User: A loop lysine flanked by two antibody aspartates stands out at this site, on a Bacteroidota protein of the glyoxalase/bleomycin resistance protein/dioxygenase superfamily.

The target is: MFQAVQIRIARPTLRLEALAKFYQMGLGMVLTGQFSDHDGYDGIMLGMPDNKIHLEFTSHTNLKQKDLPRPTKEHLLVLYFDNPANYQKATNRLRGLNCHPVSPENPYWEGKSETYEDPDGWRVVLFNGVFG

The starting antibody Fv is: VH: QVQLQQSGPELVKPGVSVKISCKASGYFFTNFKIYWVKQRPGQGLEWIGWIKLGSGETKYNEKFKGKATLTADTSSSTASMQLSSLTSEDSAVYFCARGLQLGLRYWGQGTSVTVSS VL: DIVLTQSPASLAVSLGQRATISCRASESVEDDGDIYINWYQQKPGQPPKLLIYRDSILRSGIPARFSGSGSRTDFTLTINPVEADDVATYYCQQSLKLPLTFGSGTKLEIK

Backbone model:
């Protein structure tokens, strides 16, 4: 039985403010924490309203461009929407920030979804529907 | 929103001391470095030092050791700088700023200090 | 201390044209491929405003007409096209070594 009660996905960045704009202002995630120079780290934490899943972006004093993780076009964060109006609001917000969809690598995502790249090139799929 | 609010302008005589405050707000997190920067009229910017609000740890530009003393009050999220034995060379605008290796991102509005006889 | 020398001290540029501001460091501000130069804009009566950090990373919310480039000791801030709102003094700043140091500034004017 899976007994974990929260999921955190974390990755380093040199672009904290840009990522905050994309995920908070674009996707509507809730800013649940922010810190500066905590043992050399700046960071932000962005979550869903129930705080069961959140993202953490960090930048350490010693972080180098060469040490940033590099996504493939198939490293995806998939967000499912059970309400077409809420799906449309999310895609409209991203377009309002001048974020435009890209072609998905796996054609499975065509038709009911739009794929976007965050400021570090990591892909987020907004899917108009639910799984299962 | 991160905000840094500095105390008001100071007009003082040579030889006295002045204390400038910088109150930080707008975050869940408490352990920030506050940087202090001097700007004389028509001149560039000089880094004075920094202080960590959470611990009170400091680092000074050697140029300002003995002139500037940095303190912090963690419960009010306020950093302060005391300038001692003021001379005309200390007349400047003093900024507090918050930042890291990724640049000084947030700045207070500046505090003008004028030293005149 | 790392000394930053900016040129020119003042620059007049027509609206819509390109402005180029130079910053030279007395020693390398590069560490393992990363460059520790930041650029600030300051208007009279206001604090400095961060435009660019790590040489070339544009701060979120800053217009794309601002860009930075350079290597080791020689860096440039480019404004293209120049707009009326860009009238200000621009400072480079290094963050590789303490003490943190700033360039002497470049005043941009519209001619």
């Amino acid at each position: 039985m899976f007994q974990a009660v929260q999921i955190r996905i974390a990755r380093p960045t040199l672009r904290l403010e840009a990522l905050a704009k994309f995920y908070q202002m674009g996707l509507g995630m809730v800013l649940t924490g922010q810190f500066s120079d905590h043992d050399g780290y700046d960071g932000i934490m962005l979550g869903m309203p129930d705080n069961k899943i959140h993202l953490e972006f960090t930048s350490h004093t010693n972080l180098k461009q060469k040490d940033l993780p590099r996504p493939t076009k198939e490293h995806l964060l998939v967000l499912y929407f059970d309400n077409p109006a809420n799906y449309q609001k999310a895609t409209n917000r991203l377009r309002g920030l001048n974020c435009h969809p890209v072609s998905p690598e796996n054609p499975y995502w065509e038709g009911k979804s739009e794929t976007y790249e965050d400021p570090d090139g990591w892909r987020v799929v907004l899917f108009n529907g639910v799984f299962g | 929103q991160v905000q840094l609010q500095q105390s008001g302008p100071e007009l003082v005589k040579p030889g006295v001391s002045v204390k400038i405050s910088c109150k930080a707000s707008g975050y869940f997190f408490t352990n920030f470095k506050i940087y202090w920067v001097k700007q004389r009229p028509g001149q560039g910017l000089e880094w004075i030092g920094w202080i960590k609000l959470g611990s009170g740890e400091t680092k000074y530009n050697e140029k300002f050791k003995g002139k500037a003393t940095l303190t912090a009050d963690t419960s009010s999220s306020t950093a302060s700088m005391q300038l001692s034995s003021l001379t005309s060379e200390d007349s400047a605008v003093y900024f507090c700023a918050r930042g890291l290796q990724l640049g000084l991102r947030y700045w207070g509005q500046g505090t003008s200090v004028t030293v005149s006889s | 201390d790392i000394v930053l020398t900016q040129s020119p001290a003042s620059l007049a540029v027509s609206l819509g044209q390109r402005a180029t501001i130079s910053c030279r460091a007395s020693e390398s501000v590069e560490d393992d491929g990363d460059i520790y130069i930041n650029w600030y804009q300051q208007k009279p009566g206001q604090p400095p405003k961060l435009l660019i950090y790590r040489d070339s990373i544009l701060r979120s919310g800053i217009p794309a007409r601002f860009s930075g480039s350079g290597s080791r000791t020689d860096f440039t801030l480019t404004i293209n096209p120049v707009e009326a709102d860009d009238v200000a003094t621009y400072y480079c700043q290094q963050s590789l070594k303490l003490p943190l140091t700033f360039g002497s500034g470049t005043k941009l004017e519209i001619k």

How do they meet?

Model: Every structure and binding outcome here is computed, not measured. That lysine is target Lys64, with light Asp31 and Asp34 beside it and light Asp32 pairing with target Lys66. Light CDR2 covers target Leu14, Arg15 and Glu17, while heavy CDR1 follows the strand around target Ser36. Numbering is sequential along each chain, and each step is compared with the parent, the best design so far.

User: What does heavy R98Y do?

Model: It is predicted to bind better and becomes the parent. In CDR3, heavy Arg98 only grazes target Ser36, whereas tyrosine rests against it. A flat ring probably suits this uncharged spot better than a flexible, charged chain.

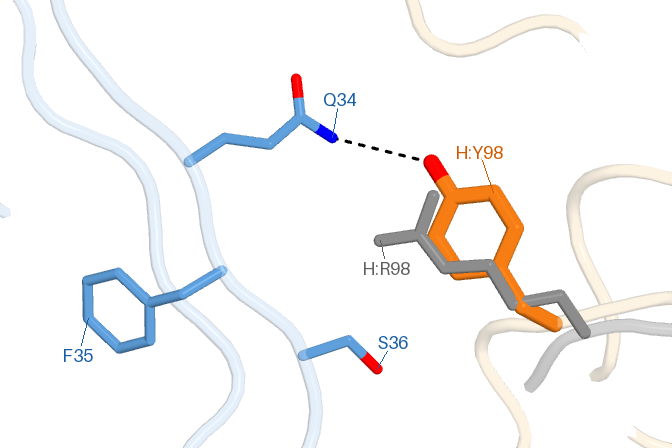
Heavy R98Y near target Gln34, Phe35 and Ser36, with the old side chain gray, the new one orange and the target blue. Here and below, any dashes link polar atoms that lie close in one sampled model; a bond that most other predictions lack is treated as absent in the text.

User: And heavy L102I with light Y53W?

Model: This is expected to be a far weaker binder. In the parent, heavy Leu102 touches target Leu14 and Leu16, and light framework Tyr53 hydrogen-bonds to the Leu14 backbone. The variant cannot be placed reliably. Losing the tyrosine hydroxyl could matter, as could isoleucine's different branching.

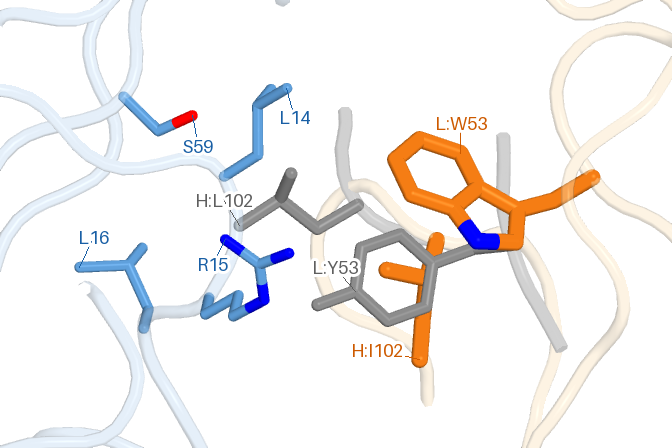
Heavy L102I and light Y53W near target Leu14, Arg15, Leu16 and Ser59.

User: What about heavy F32L with light S60E?

Model: Predicted binding is about the same, so the parent stays. Light residue 60 trades contact with target Glu17 for a salt bridge to Lys21, still touching Ala18. Heavy Leu32 only brushes target Ser36, where phenylalanine sat closely. Gains and losses may cancel.

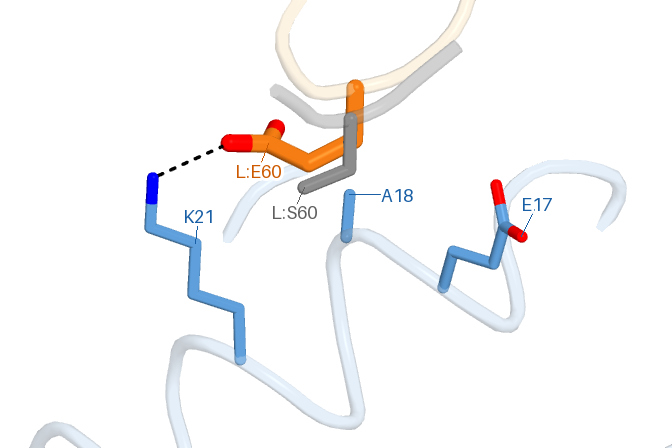
Light S60E beside target Glu17, Ala18 and Lys21.

User: Light Y36K/R59Y/S60I?

Model: The trio is predicted to bind far worse, with no dependable model of the complex. It removes light Arg59's salt bridge to target Glu17, enlarges light Ser60 beside Ala18, and puts a positive charge near target Lys64. Any of these could contribute.

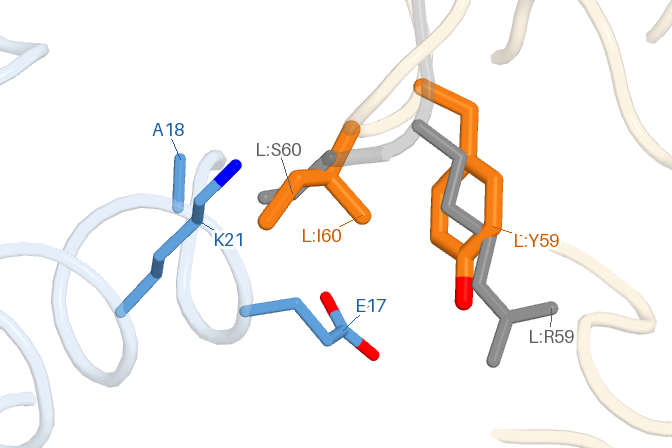
Light R59Y/S60I by target Glu17, Ala18 and Lys21.

User: How does heavy K52F with light D31G fare?

Model: A much weaker binder is expected, and its placement is uncertain. Both swaps remove salt bridges, heavy Lys52's to target Asp37 and light Asp31's to target Lys64. Lost charge pairing is a plausible cause, though the two effects cannot be separated.

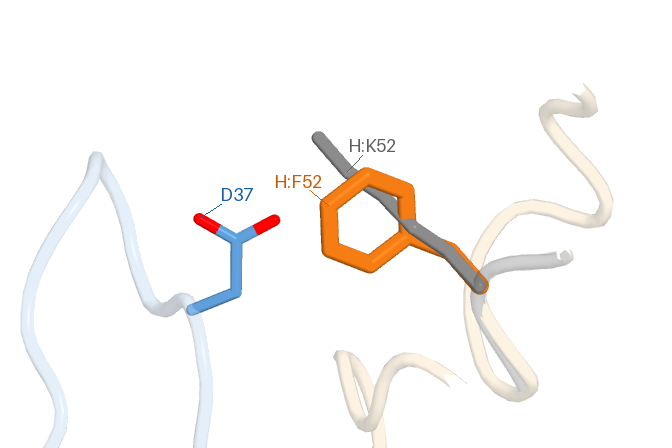
Heavy K52F near target Asp37, with the variant laid onto the parent's pose.

User: Light Y36D alone?

Model: It is predicted to bind far worse, with no trustworthy pose. Light Tyr36 only skims target Leu63 and Lys64, so its contacts hardly explain this. Although aspartate might seem to suit a lysine, the ring may be needed to support the binder's own loop.

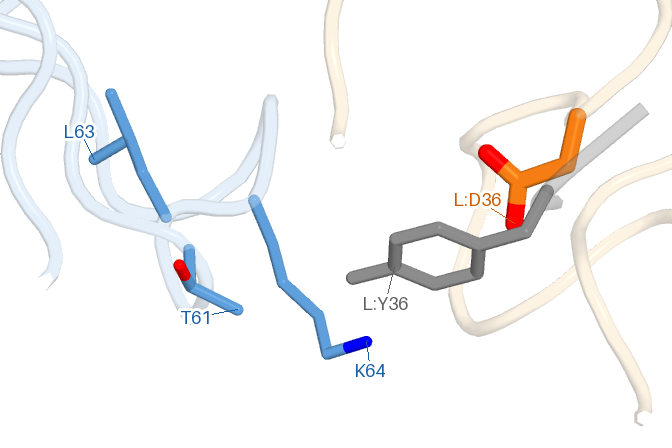
Light Y36D near target Thr61, Leu63 and Lys64.

User: And light S60R?

Model: Predicted binding is far worse, and the complex cannot be modelled with confidence. Light Ser60 lies against target Glu17 and Ala18. Arginine could in principle pair with Glu17, but it would also bring positive charge near target Lys21, which may repel it.

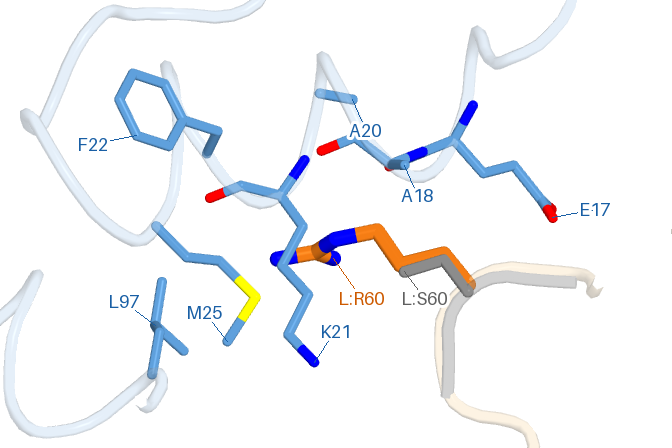
Light S60R, laid onto the parent's pose, near target Glu17, Ala18, Lys21 and Leu97.

User: What happens with heavy F29I?

Model: It is expected to bind about as well, and is not kept. Heavy Phe29 touches target Gly33 and Phe35 and makes a backbone hydrogen bond with Gln34, which isoleucine merely grazes. A new backbone bond between heavy Asn31 and target Ser36 may compensate.

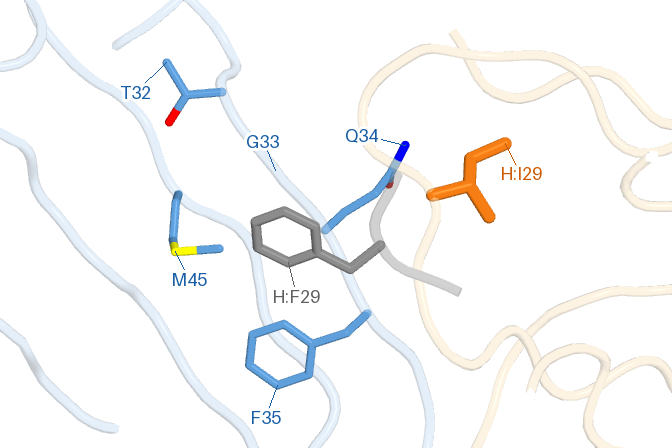
Heavy F29I along target Gly33, Gln34 and Phe35.

User: Heavy R105H with light S60W?

Model: This pair is expected to be a stronger binder and becomes the parent. Light Trp60 reaches target Ala18, Lys21 and Leu97, plausibly covering nonpolar surface that serine cannot. Heavy His105 gives up arginine's salt bridge to target Asp42 and most of its contact with Glu17. The pose also shifts, and heavy Lys33 loses its salt bridge to target Asp37, so tryptophan cannot take sole credit.

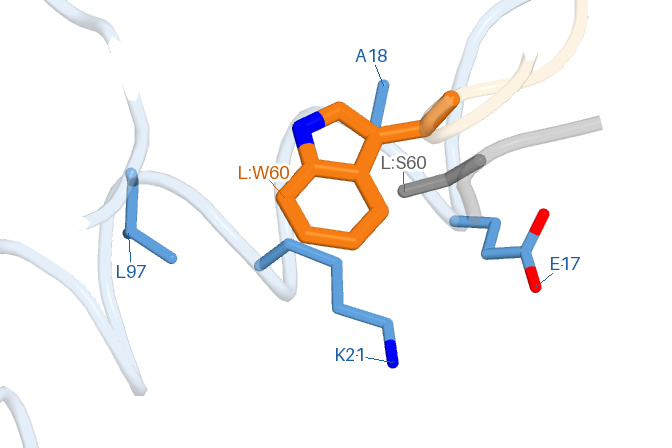
Light S60W among target Glu17, Ala18, Lys21 and Leu97.

User: What about heavy F32N/L102N/Y106W?

Model: It is predicted to bind better, and all three swaps carry forward. At heavy 106, tyrosine's hydrogen bond to target Glu17 gives way to a broad ring lying against that residue. Heavy 32 stays marginal near target Ser36, and heavy 102 has no steady contact before or after. The backbone of heavy Thr30 gains a hydrogen bond to Ser36. Better loop seating may help, but no swap is isolated.

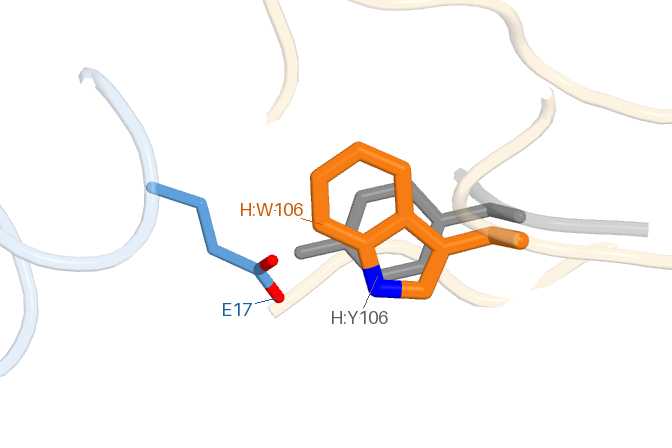
Heavy Y106W beside target Glu17.

User: Heavy T30F with light D34E/Y36V?

Model: These are expected to make a weaker binder. Heavy residue 30 loses its backbone bond to target Ser36, and light Val36 cannot replace the hydrogen bond that tyrosine now makes to target Lys64. Light Glu34 keeps aspartate's bond to the target Gln65 backbone, but light Arg54 loses its bond to Leu63. The polar network seems to loosen.

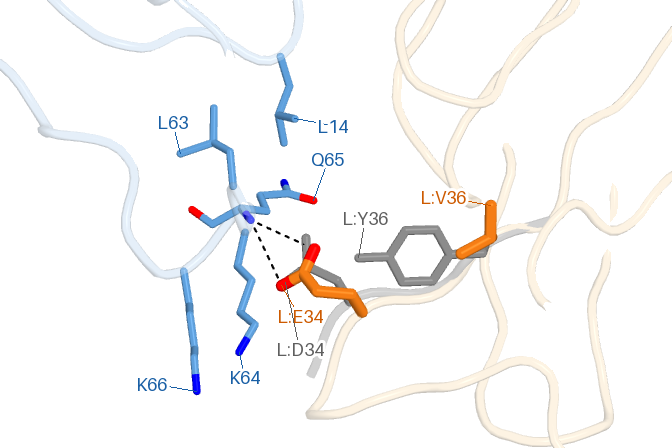
Light D34E/Y36V near target Leu63, Lys64, Gln65 and Lys66.

User: And heavy N31E with light W60F?

Model: The prediction is for worse binding. Heavy residue 31 touches target Ser36 either way. Light Phe60 retains target Ala18 and Lys21 but misses Leu97 and Pro119, both of which tryptophan reaches in this parent. The smaller ring is a likely cause, though the added charge may contribute.

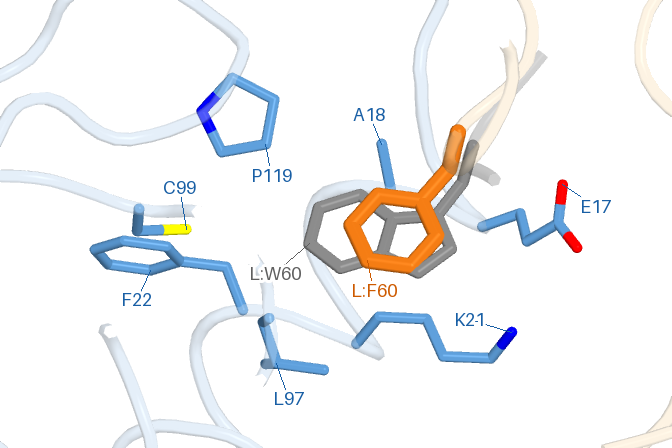
Light W60F near target Ala18, Lys21, Leu97 and Pro119.

User: Heavy Y27L with light R54L/I57F?

Model: The combination is predicted to bind worse. Heavy Leu27 loses tyrosine's contact with target Leu31. Light Leu54 still touches target Leu14 but cannot hydrogen-bond to the Leu63 backbone as arginine does. Light Phe57 keeps target Leu14 and Arg15 and adds Gln65, apparently without making up the difference.

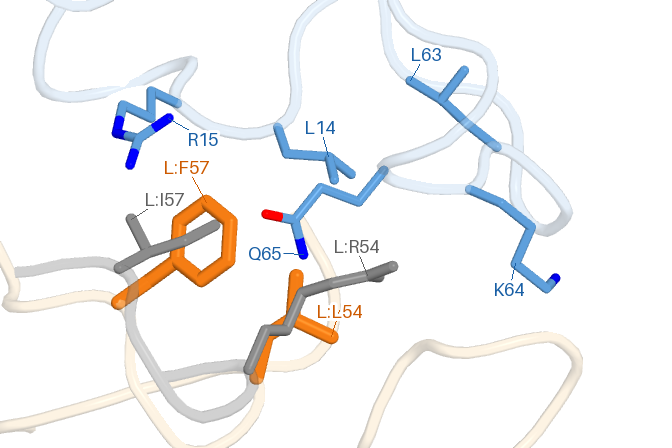
Light R54L/I57F by target Leu14, Arg15, Leu63 and Gln65.

User: What does light D34Y do?

Model: It is expected to be a far weaker binder, with no reliable placement. Light Asp34 nestles against target Lys64 and Gln65 and bonds to the Gln65 backbone. Glutamate preserves that bond, so a carboxylate probably suits this lysine-rich loop better than a bulky neutral ring.

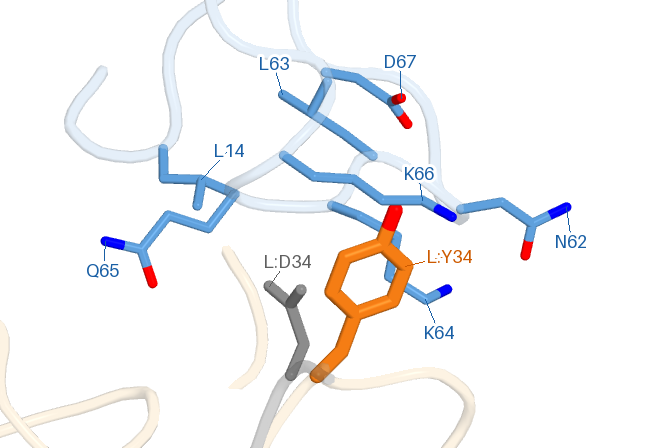
Light D34Y, laid onto the parent's pose, near target Lys64, Gln65 and Lys66.

User: Light D32T/I57A?

Model: Much worse binding is predicted, and the model gives no credible arrangement. Threonine cannot form light Asp32's salt bridge to target Lys66, and alanine offers less surface than light Ile57 to target Leu14 and Arg15. Either loss might be responsible.

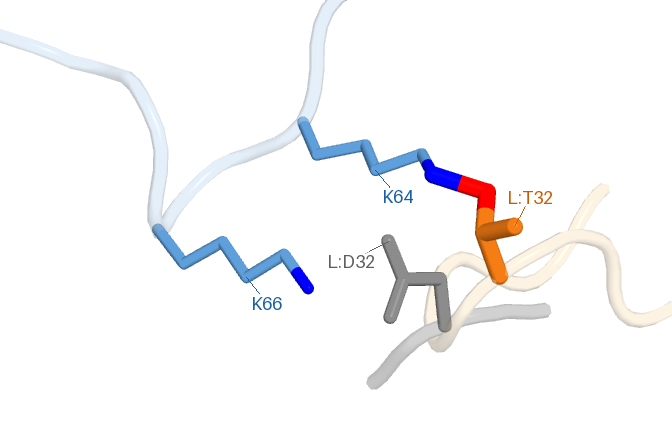
Light D32T near target Lys64 and Lys66.

User: Heavy Y27F with light Y36A?

Model: This is expected to be a weaker binder. Heavy residue 27 leaves target Leu31 and only brushes Gln34. Light Ala36 loses tyrosine's hydrogen bond to target Lys64, and light Asp34 lets go of Gln65. That fits a supporting role for light Tyr36, without isolating it.

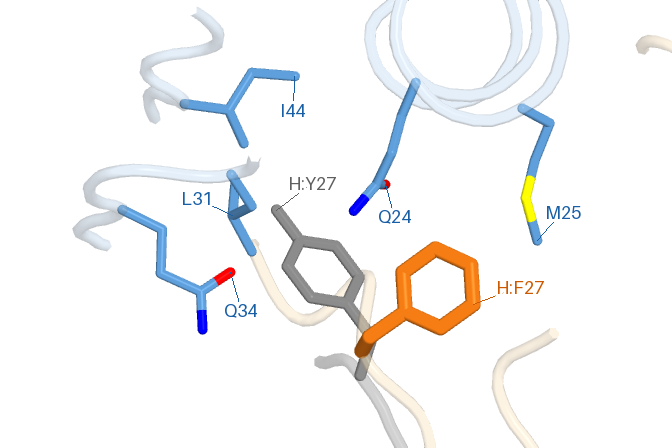
Heavy Y27F near target Leu31, Gln34 and Ile44.

User: And light R54F/W60R?

Model: The pair is predicted to bind far worse, and its position on the target is unresolved. Phenylalanine cannot make light Arg54's bond to the target Leu63 backbone. Arginine replaces the ring covering target Ala18, Lys21, Leu97 and Pro119, possibly meeting the same repulsion suggested for S60R.

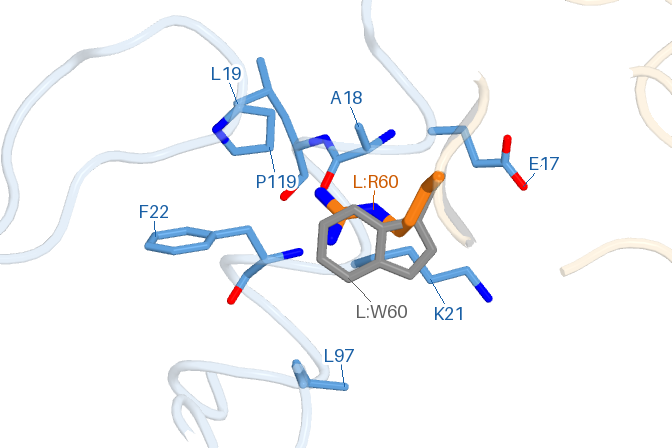
Light W60R, laid onto the parent's pose, near target Ala18, Lys21, Leu97 and Pro119.

User: Which design is best overall?

Model: The one carrying heavy F32N/R98Y/L102N/R105H/Y106W and light S60W. It is predicted to bind far better than the start, with a confidently modelled interface.

Its sequence is: VH: QVQLQQSGPELVKPGVSVKISCKASGYFFTNNKIYWVKQRPGQGLEWIGWIKLGSGETKYNEKFKGKATLTADTSSSTASMQLSSLTSEDSAVYFCAYGLQNGLHWWGQGTSVTVSS VL: DIVLTQSPASLAVSLGQRATISCRASESVEDDGDIYINWYQQKPGQPPKLLIYRDSILRWGIPARFSGSGSRTDFTLTINPVEADDVATYYCQQSLKLPLTFGSGTKLEIK

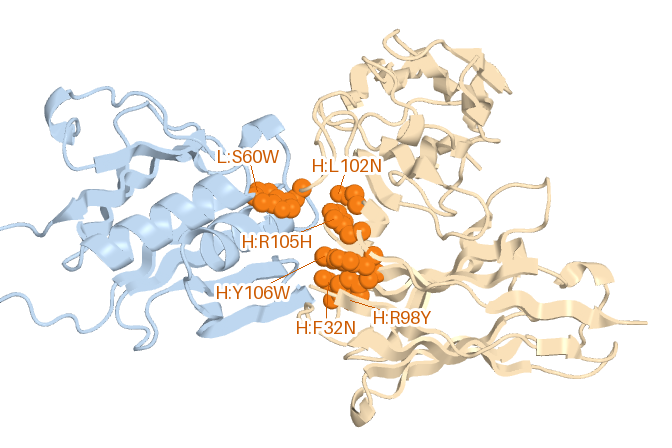
The whole final complex, with the target pale blue, the binder pale orange and side chains that differ from the start as orange spheres.

User: What does this target want from a binder?

Model: The predictions favor aspartates at light 31, 32 and 34 facing the target's Lys64 to Lys66 loop, with tyrosine at light 36. They favor hydrogen-bond donors, light Tyr53 and Arg54, for the target backbone at Leu14 and Leu63, nonpolar bulk at light 57, and a broad tryptophan at light 60 reaching target Leu97 and Pro119. Light Arg59 and heavy Lys52 pair with target Glu17 and Asp37.

Elsewhere on the heavy chain, the favored design has aromatic rings at 27, 98 and 106, and CDR1 backbone bonds to target Gln34 and Ser36. Heavy Gln101 bonds to target Thr13, Leu16 and Ser59, though no swap probes it.

The clearest things to avoid are light Arg60, Asp36 and Tyr34, each predicted to be very damaging alone. Most other preferences rest on combined swaps and are less certain.